Side-chain substitutions in an antibody Fv against a Corynebacterium glutaredoxin family protein

The target is a glutaredoxin family protein from Corynebacterium: MKTVELMVRSTCGSCERVAAQIAPVVEKCGAELMLVDVDLDPDNAAEYGDRVPVVVIDGEELACWEVDNADLEAALLA

The starting Fv has a heavy chain (HC) and a light chain (LC), each numbered sequentially: VH: QVQLVQSGAEVKKPGASVKVSCKAFGYTFTDYSIHWVRQAPGQGLEWVGWINSDSGLTRYAQKFQGRVTMTRDTSISTAYMELSRLRSDDTAVYYCARLDLDTLYLIDSWGQGTMVTVSS VL: DIQMTQSPSSVSASVGDRVTIACQASQYIFNFLNWYQQRPGKAPQLLIYAASSLHSGVPSRFSGSGSGTDFTLTINSLQPEDFATYYCQQVYASPKTFGGGTKLEIK

Folding the sequences together gives this model.
């Protein structure tokens, strides 16, 4: 089972939209979706904070700002 | 007209297994997942697991892991839930319900329920 | 697992009253929350999806609100047919857990 982490920030207007966009694909592929507030971890804030939302699959970044659901599905099924 | 029709009531002894079927009508079976939910007499709803009708991928609640198996036969638009090593506290009505694979929101159709009674 | 805490566990009300039922998730679930009505002896029926969207055929006296962790189902101008048990369910993550239910009794 893969885990999709969506790196988010409370000031991020598009983060909820991207979460809603990817949730059906994550469920269909049998993966888990986790919301990660980057401001709760200084390393995450430094790495992702200026680029939220960031889609990370099992520790590897797939996309930032926008994601193609077909790319996400392919990465989850690989 | 969307409809989920379940197999009839079952009476089982402790230690036995039961297999409940859920036949889908009026929609493209592989566009939806099938979720199984149970309800013990006088109690609330408890999620058991789901099966992706297209891929056959399953996910089970932890308390049923190792005792439940969900399968489907796409040629007859039917999902199955088998529960083994039955105990008296497995006595419940078992429901199937569908969820659109392209959205997470619409559990919009439920089967009529199958009463499974486990008694010695 | 995401725990769904539903309150109150039961309520008695009169026809015409306004009833509010609360549901709280143990973690953020965005708007991935459904409400169901279950009449005695029947399967549950979907009332509200996506926290606030009214399912087709459901009377407008039902409404849902909330996002994140705190959600509310409101029934305005209670009718005799609204005697039932109401459940919330999070559909964000497996297991897709339900609240404990709220039994609504009509006086």
């Amino acid at each position: 089972m893969k885990t999709v982490e969506l790196m988010v920030r409370s000031t991020c207007g598009s983060c909820e939209r991207v979460a809603a966009q990817i949730a059906p694909v994550v469920e269909k592929c049998g993966a888990e979706l986790m919301l990660v507030d980057v401001d709760l971890d200084p390393d995450n804030a430094a790495e992702y904070g200026d680029r939220v939302p960031v889609v990370v699959i099992d520790g590897e970044e797939l996309a930032c700002w926008e994601v193609d659901n077909a790319d996400l599905e392919a990465a989850l099924l690989a | 007209q969307v409809q989920l029709v379940q197999s009839g009531a079952e009476v089982k002894k402790p230690g036995a297994s039961v297999k409940v079927s859920c036949k889908a009508f009026g929609y493209t079976f592989t566009d939806y997942s099938i979720h199984w939910v149970r309800q013990a007499p006088g109690q609330g709803l408890e999620w058991v697991g789901w099966i992706n009708s297209d891929s056959g991928l399953t996910r089970y609640a932890q308390k049923f892991q190792g005792r439940v198996t969900m399968t489907r036969d796409t040629s007859i638009s039917t999902a199955y839930m088998e529960l083994s090593r039955l105990r008296s506290d497995d006595t419940a009505v078992y429901y199937c319900a569908r969820l659109d694979l392209d959205t997470l929101y619409l559990i919009d159709s439920w089967g009529q329920g199958t009463m499974v009674t486990v008694s010695s | 697992d995401i725990q769904m805490t539903q309150s109150p566990s039961s309520v008695s009300a009169s026809v015409g009253d306004r009833v509010t039922i609360a549901c709280q998730a143990s973690q953020y679930i965005f708007n991935f929350l459904n409400w169901y009505q279950q009449r005695p002896g029947k399967a549950p029926q979907l009332l509200i999806y996506a926290a606030s969207s009214l399912h087709s055929g459901v009377p407008s006296r039902f409404s849902g609100s909330g996002s994140g962790t705190d959600f509310t189902l409101t029934i305005n101008s209670l009718q005799p047919e609204d005697f039932a048990t109401y459940y919330c369910q999070q559909v964000y993550a497996s297991p897709k857990t339900f609240g404990g239910g709220t039994k609504l009794e009509i006086k």

All structures here are computed, and every effect on binding is a prediction drawn from them rather than a measurement.

1. For the design mutating HC leucine 101 to glycine, in CDR-H3, predicted affinity falls relative to the starting sequence. The leucine rests against target Lys28, whereas the glycine design cannot be placed reliably on the target. Lost packing or a more flexible loop may be responsible.

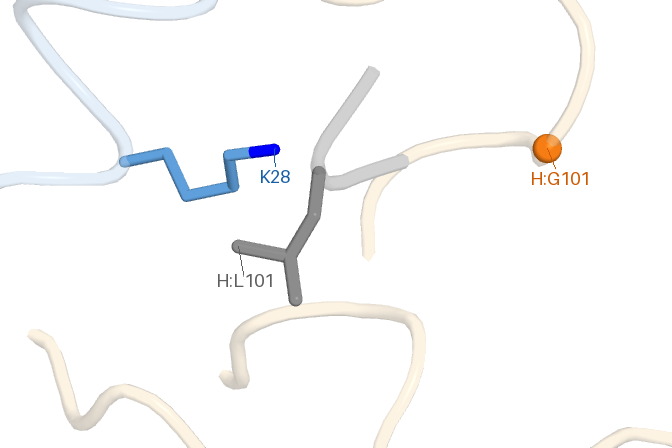
HC leucine 101 to glycine, overlaid on the parent pose, with the old side chain in gray, the new residue in orange and target Lys28 in blue. Dashes in these pictures mark polar contacts in a single prediction; the text counts only contacts that most of the models share.

2. With HC leucine 101 mutated to threonine, interaction with the target is predicted to be disfavoured. Again no dependable pose emerges. Taken with glycine, this suggests that the position needs a longer nonpolar side chain beside target Lys28, and the parent sequence keeps leucine.

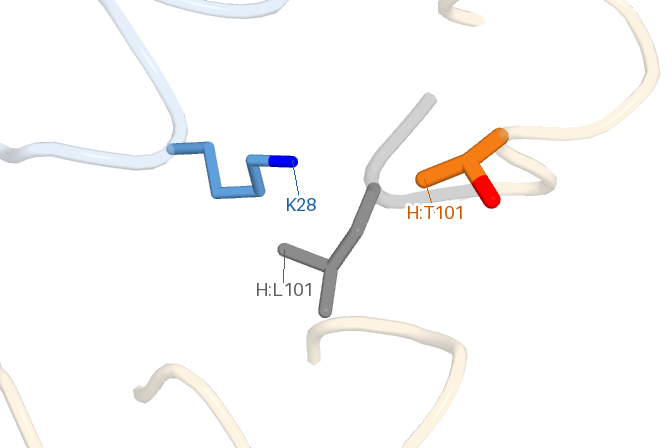
HC leucine 101 to threonine, overlaid on the parent pose beside target Lys28.

3. With the parent sequence as the baseline, mutating LC tyrosine 92 to valine, in CDR-L3, greatly raises predicted affinity. Tyrosine only grazes Leu33, Met34 and Leu35 on a target strand, while valine packs against Leu35. Elsewhere, HC Leu57 gains contact with target Gly30, and LC Tyr28 with target Ser10. The compact hydrophobic residue probably lets the Fv seat more closely. This design becomes the parent sequence.

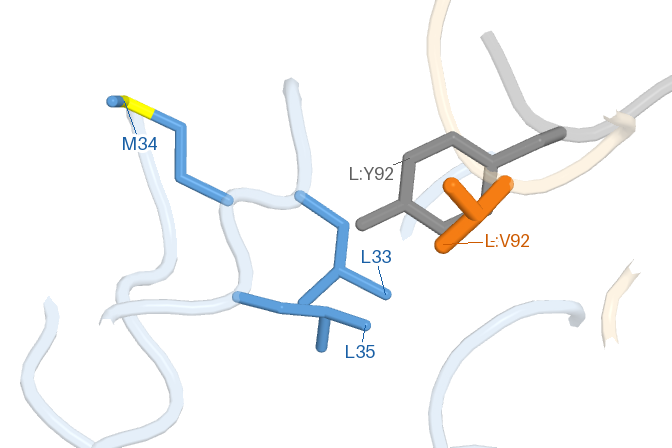
LC tyrosine 92 to valine, with target Leu33, Met34 and Leu35.

4. There is reason to expect that mutating HC leucine 99 to glutamine, in CDR-H3, makes binding stronger. Both residues scarcely reach target Glu27, and LC Ser67 loses a hydrogen bond to target Glu16, so the contacts do not explain the gain. A polar residue may simply be a better neighbour for the Glu27 carboxylate. The mutation is carried forward.

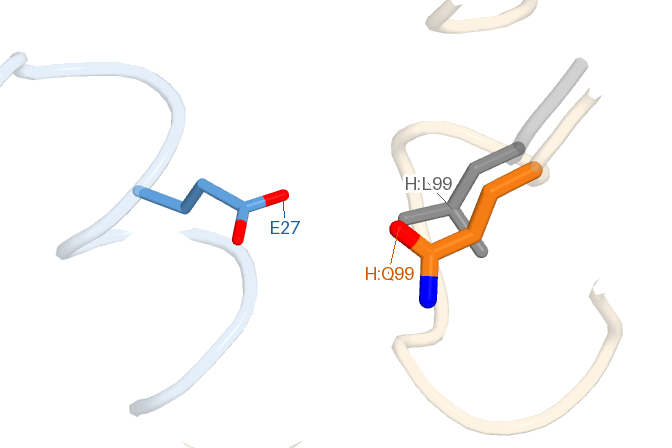
HC leucine 99 to glutamine, with target Glu27.

5. Carrying HC tyrosine 105 to phenylalanine, in CDR-H3, the Fv is predicted to bind much as before. Removing the hydroxyl ends a marginal contact with target Ala20, while HC Gln99 gains a hydrogen bond to target Glu27. The hydroxyl appears dispensable, but its removal offers no advantage and tyrosine stays.

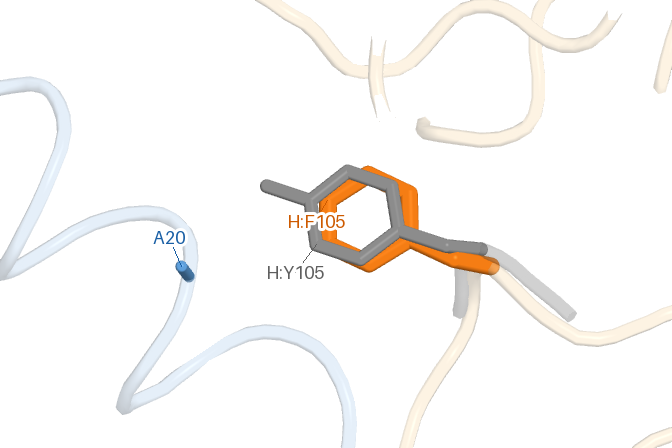
HC tyrosine 105 to phenylalanine, with target Ala20.

6. Mutating LC phenylalanine 30 to serine, in CDR-L1, gives a predicted gain in affinity. The ring lies against target Val8, Cys15, Glu16, Ala19 and Leu35, whereas serine only brushes the last three. However, LC Tyr28 trades its contact with target Ser10 for packing on Val8 and Leu35, and LC Asn31 gains a hydrogen bond to target Glu16. The small residue plausibly makes room for its neighbours to fit better. Serine joins the parent sequence.

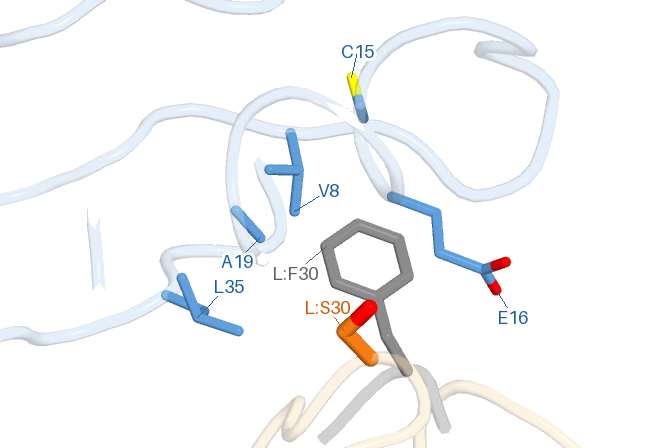
LC phenylalanine 30 to serine, with target Val8, Cys15, Glu16, Ala19 and Leu35.

7. For HC leucine 104 to valine, in CDR-H3, predicted affinity stays about level. The shorter side chain retains contact with target Ala23 and Pro24 but no longer reaches Glu27. HC Gln99 now hydrogen bonds to that glutamate, and LC Val92 gains packing on target Leu33 and Leu35, perhaps offsetting the loss. The parent sequence is unchanged.

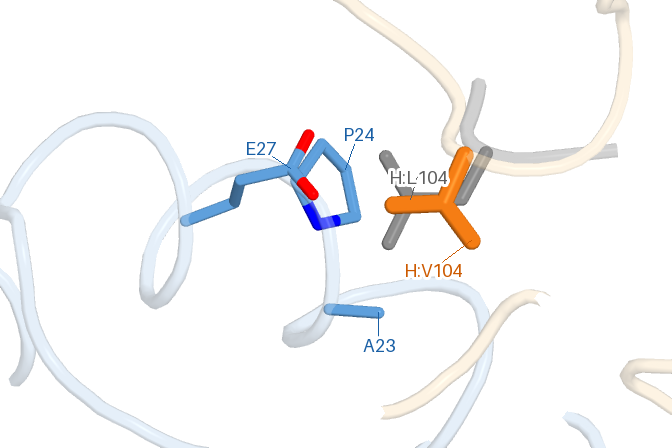
HC leucine 104 to valine, with target Ala23, Pro24 and Glu27.

8. With LC phenylalanine 32 mutated to tryptophan, in CDR-L1, interaction is predicted to be strongly disfavoured. Phenylalanine spans Ala19 and Ala23 on the target helix and Leu35 on the strand, whereas tryptophan rests only on Ala20 and Ala23. Although LC Val92 picks up target Leu35, HC Asp102 loses its salt bridge to target Lys28. The indole seems too large for this site and may displace the wider interface. Phenylalanine is retained.

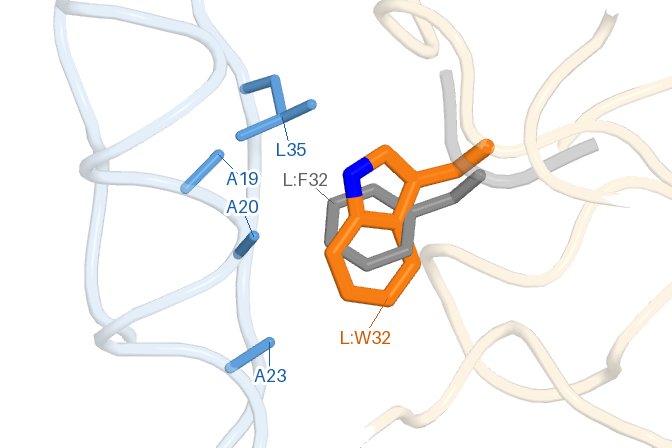
LC phenylalanine 32 to tryptophan, with target Ala19, Ala20, Ala23 and Leu35.

9. Carrying HC leucine 104 to asparagine, the Fv is expected to bind about as readily as the parent sequence. Like valine, asparagine keeps target Ala23 and Pro24 and gives up Glu27, which gains a hydrogen bond from HC Gln99. LC Val92 adds contact with target Leu35. HC position 104 apparently need not be hydrophobic, though the mutation is not adopted.

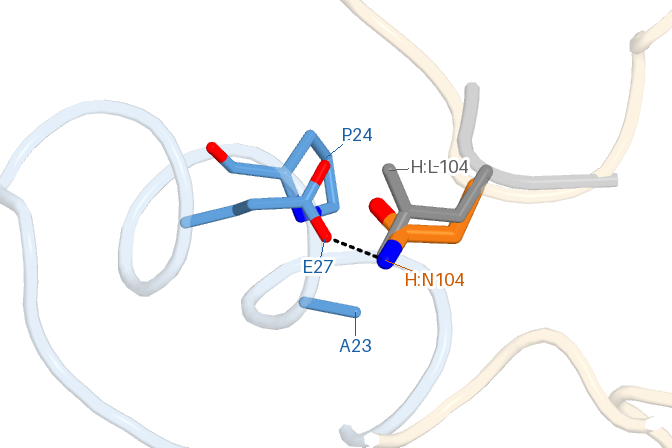
HC leucine 104 to asparagine, with target Ala23, Pro24 and Glu27.

10. Mutating LC glutamine 27 to methionine, in CDR-L1, leaves predicted affinity near parity. A glancing contact with target Met34 becomes nonpolar packing, but LC Asn31 loses its hydrogen bond to target Glu16. These changes may cancel, and glutamine stays.

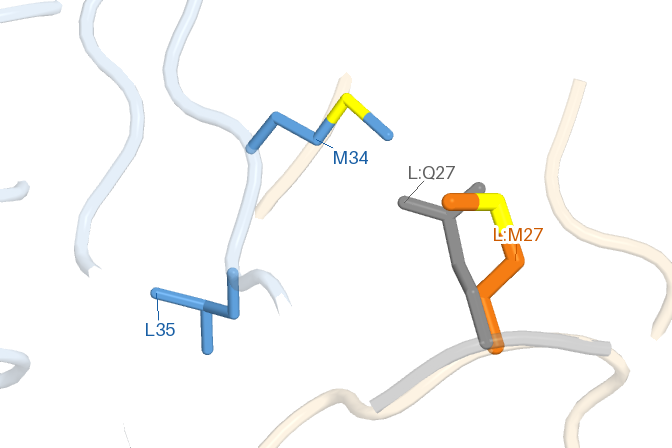
LC glutamine 27 to methionine, with target Met34 and Leu35.

11. Against the parent sequence, LC glutamine 27 to asparagine keeps predicted affinity close to baseline. The shorter amide exchanges the slight contact with target Met34 for a hydrogen bond to the backbone of target Leu35. Since neither added packing nor this bond helps, the position probably contributes little, and it is left unchanged.

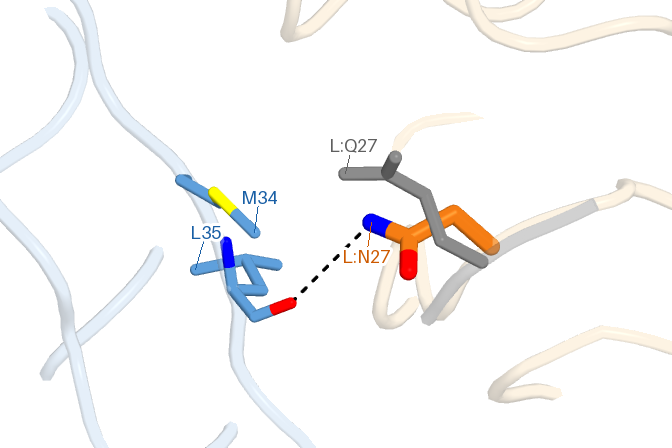
LC glutamine 27 to asparagine, with target Met34 and Leu35.

12. Mutating HC leucine 104 to glycine is expected to make binding neither appreciably stronger nor weaker. Packing on target Ala23, Pro24 and Glu27 dwindles to a faint contact with Pro24, while LC Val92 gains target Leu33 and Leu35. Leucine is kept, but its contacts appear either to be worth little or to be readily compensated.

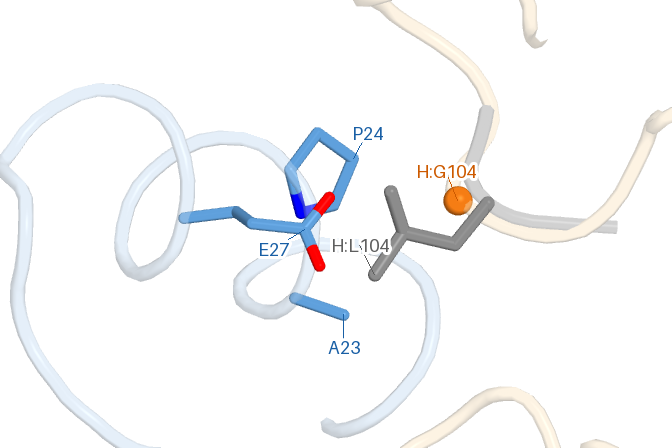
HC leucine 104 to glycine, with target Ala23, Pro24 and Glu27.

13. For HC leucine 104 to tyrosine, modelled affinity holds roughly level. The ring covers target Ala23, Pro24 and Glu27, as leucine does. LC Val92 gains packing on target Leu33 and Leu35, and LC Asn31 loses its bond to target Glu16. The site seems to accommodate bulk without rewarding it, and the parent sequence stands.

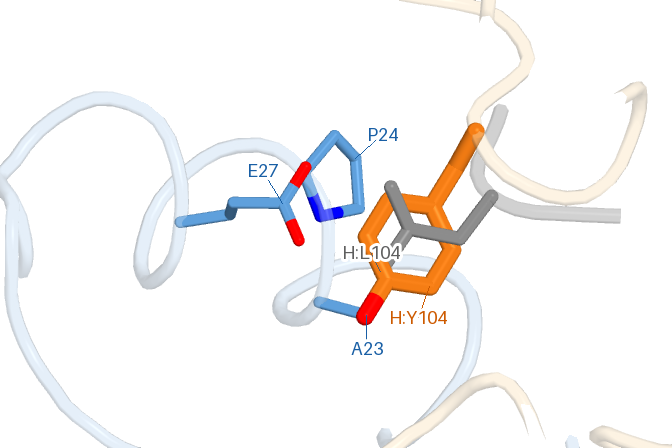
HC leucine 104 to tyrosine, with target Ala23, Pro24 and Glu27.

14. With HC tryptophan 50 mutated to tyrosine, in CDR-H2, interaction is predicted to be essentially unaffected. Either ring lies against target Glu27, although with tyrosine HC Arg59 loses its salt bridge to target Glu32. A smaller aromatic residue appears sufficient, but it is not carried forward.

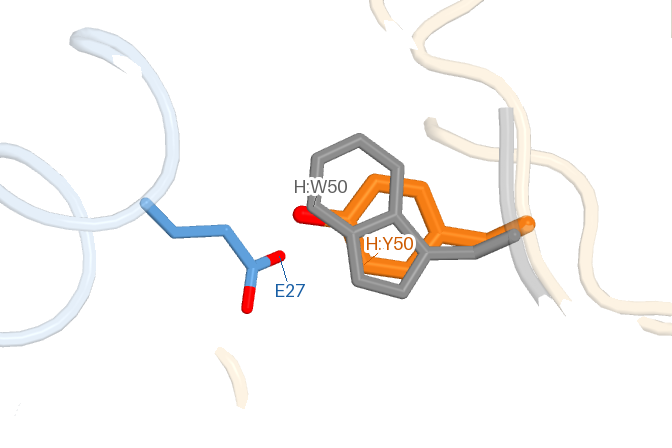
HC tryptophan 50 to tyrosine, with target Glu27.

15. Carrying HC glutamine 99 to arginine, the Fv is predicted to bind much as before. Arginine forms a salt bridge with target Glu27, which glutamine hardly contacts. The cost of stripping water from the two charges may cancel their attraction, and glutamine remains.

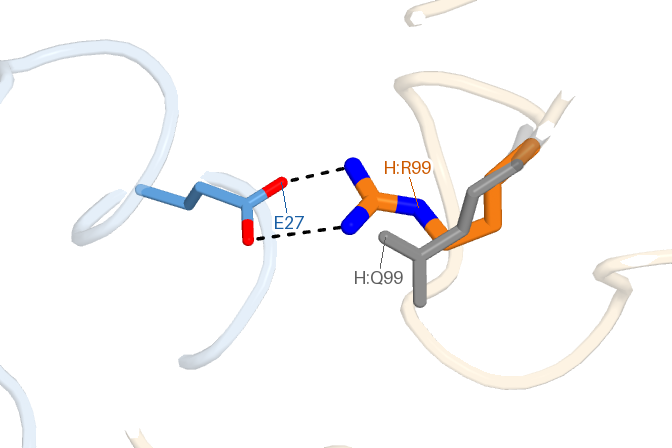
HC glutamine 99 to arginine, with target Glu27.

16. Mutating HC threonine 103 to methionine, in CDR-H3, gives approximate parity in predicted affinity. Both residues merely skim target Pro24, so the added length appears to find nothing to cover. HC Gln99 gains a hydrogen bond to target Glu27, and LC Ser67 replaces LC Asn31 in bonding to target Glu16. Threonine is kept.

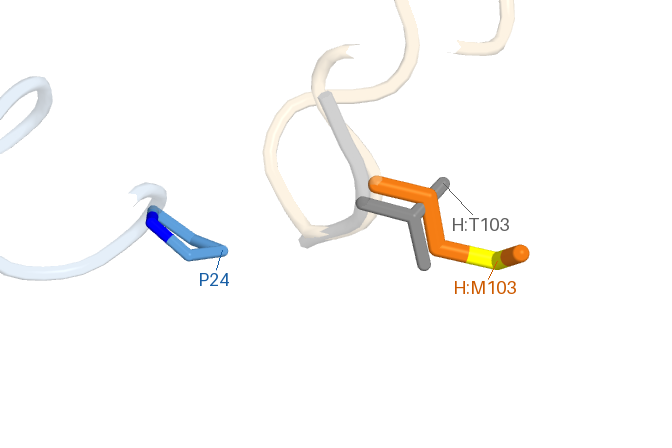
HC threonine 103 to methionine, with target Pro24.

17. Relative to the parent sequence, LC phenylalanine 32 to tyrosine sharply lowers predicted affinity. Packing on target Ala19, Ala23 and Leu35 gives way to a hydrogen bond to the Ala19 backbone. LC Tyr28 gains contact with target Asp37, while LC Asn31 loses its bond to target Glu16. As with tryptophan, enlarging the side chain seems to spoil a close nonpolar fit, and the mutation is discarded.

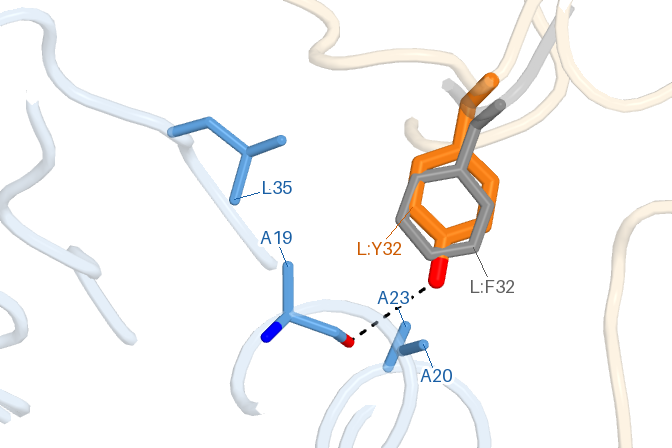
LC phenylalanine 32 to tyrosine, with target Ala19, Ala20, Ala23 and Leu35.

18. There is reason to expect that HC glutamine 99 to asparagine leaves binding about as strong. The slight contact with target Glu27 disappears, as do the salt bridge from HC Arg59 to target Glu32 and the hydrogen bond from LC Asn31 to target Glu16. The contacts do not explain why this costs so little, but the result fits a general preference for polarity at HC position 99. Glutamine is retained.

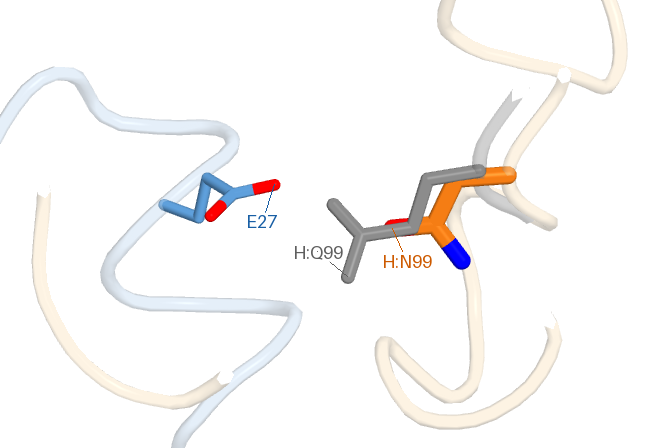
HC glutamine 99 to asparagine, with target Glu27.

The best sequence overall is that of design 6, which combines LC tyrosine 92 to valine, HC leucine 99 to glutamine and LC phenylalanine 30 to serine. Its interface is modelled with confidence, and it is predicted to bind far better than the starting Fv.

Its sequence is: VH: QVQLVQSGAEVKKPGASVKVSCKAFGYTFTDYSIHWVRQAPGQGLEWVGWINSDSGLTRYAQKFQGRVTMTRDTSISTAYMELSRLRSDDTAVYYCARQDLDTLYLIDSWGQGTMVTVSS VL: DIQMTQSPSSVSASVGDRVTIACQASQYISNFLNWYQQRPGKAPQLLIYAASSLHSGVPSRFSGSGSGTDFTLTINSLQPEDFATYYCQQVVASPKTFGGGTKLEIK

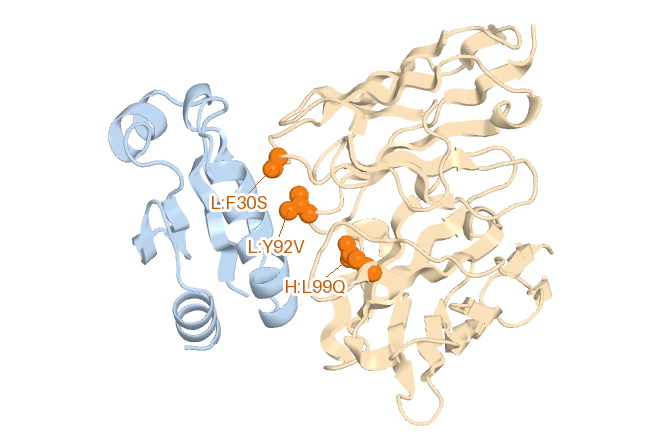
The final complex, with the target in pale blue, the Fv in pale orange, and HC Gln99, LC Ser30 and LC Val92 as orange spheres.

Against this target, the predictions favour a close nonpolar fit where helix residues Ala19 and Ala23 meet strand residue Leu35. LC Phe32 supplies that fit and is the most sensitive position tested. Nearby, compact residues are preferred to the aromatic ones they replace, with valine at LC 92 and serine at LC 30. In this arrangement LC Tyr28 covers target Val8 and Leu35, and LC Asn31 hydrogen bonds to target Glu16.

Around target Glu27 and Lys28, the predictions favour leucine at HC 101 and a polar residue at HC 99, where glutamine, arginine and asparagine perform alike. Either tryptophan or tyrosine serves at HC 50. The best design also has salt bridges from LC Lys96 to target Glu27, HC Asp102 to target Lys28 and HC Arg59 to target Glu32, although none of these Fv residues is tested by mutation. HC Leu104 and Tyr105 lie against the target helix but tolerate the substitutions tried, as do LC Gln27 and HC Thr103.

The predictions argue against tryptophan or tyrosine at LC 32 and against glycine or threonine at HC 101. They also caution against choosing a residue for an added hydrogen bond or salt bridge alone, since such a bond can leave predicted affinity unchanged or accompany a large loss when it replaces well-fitted packing.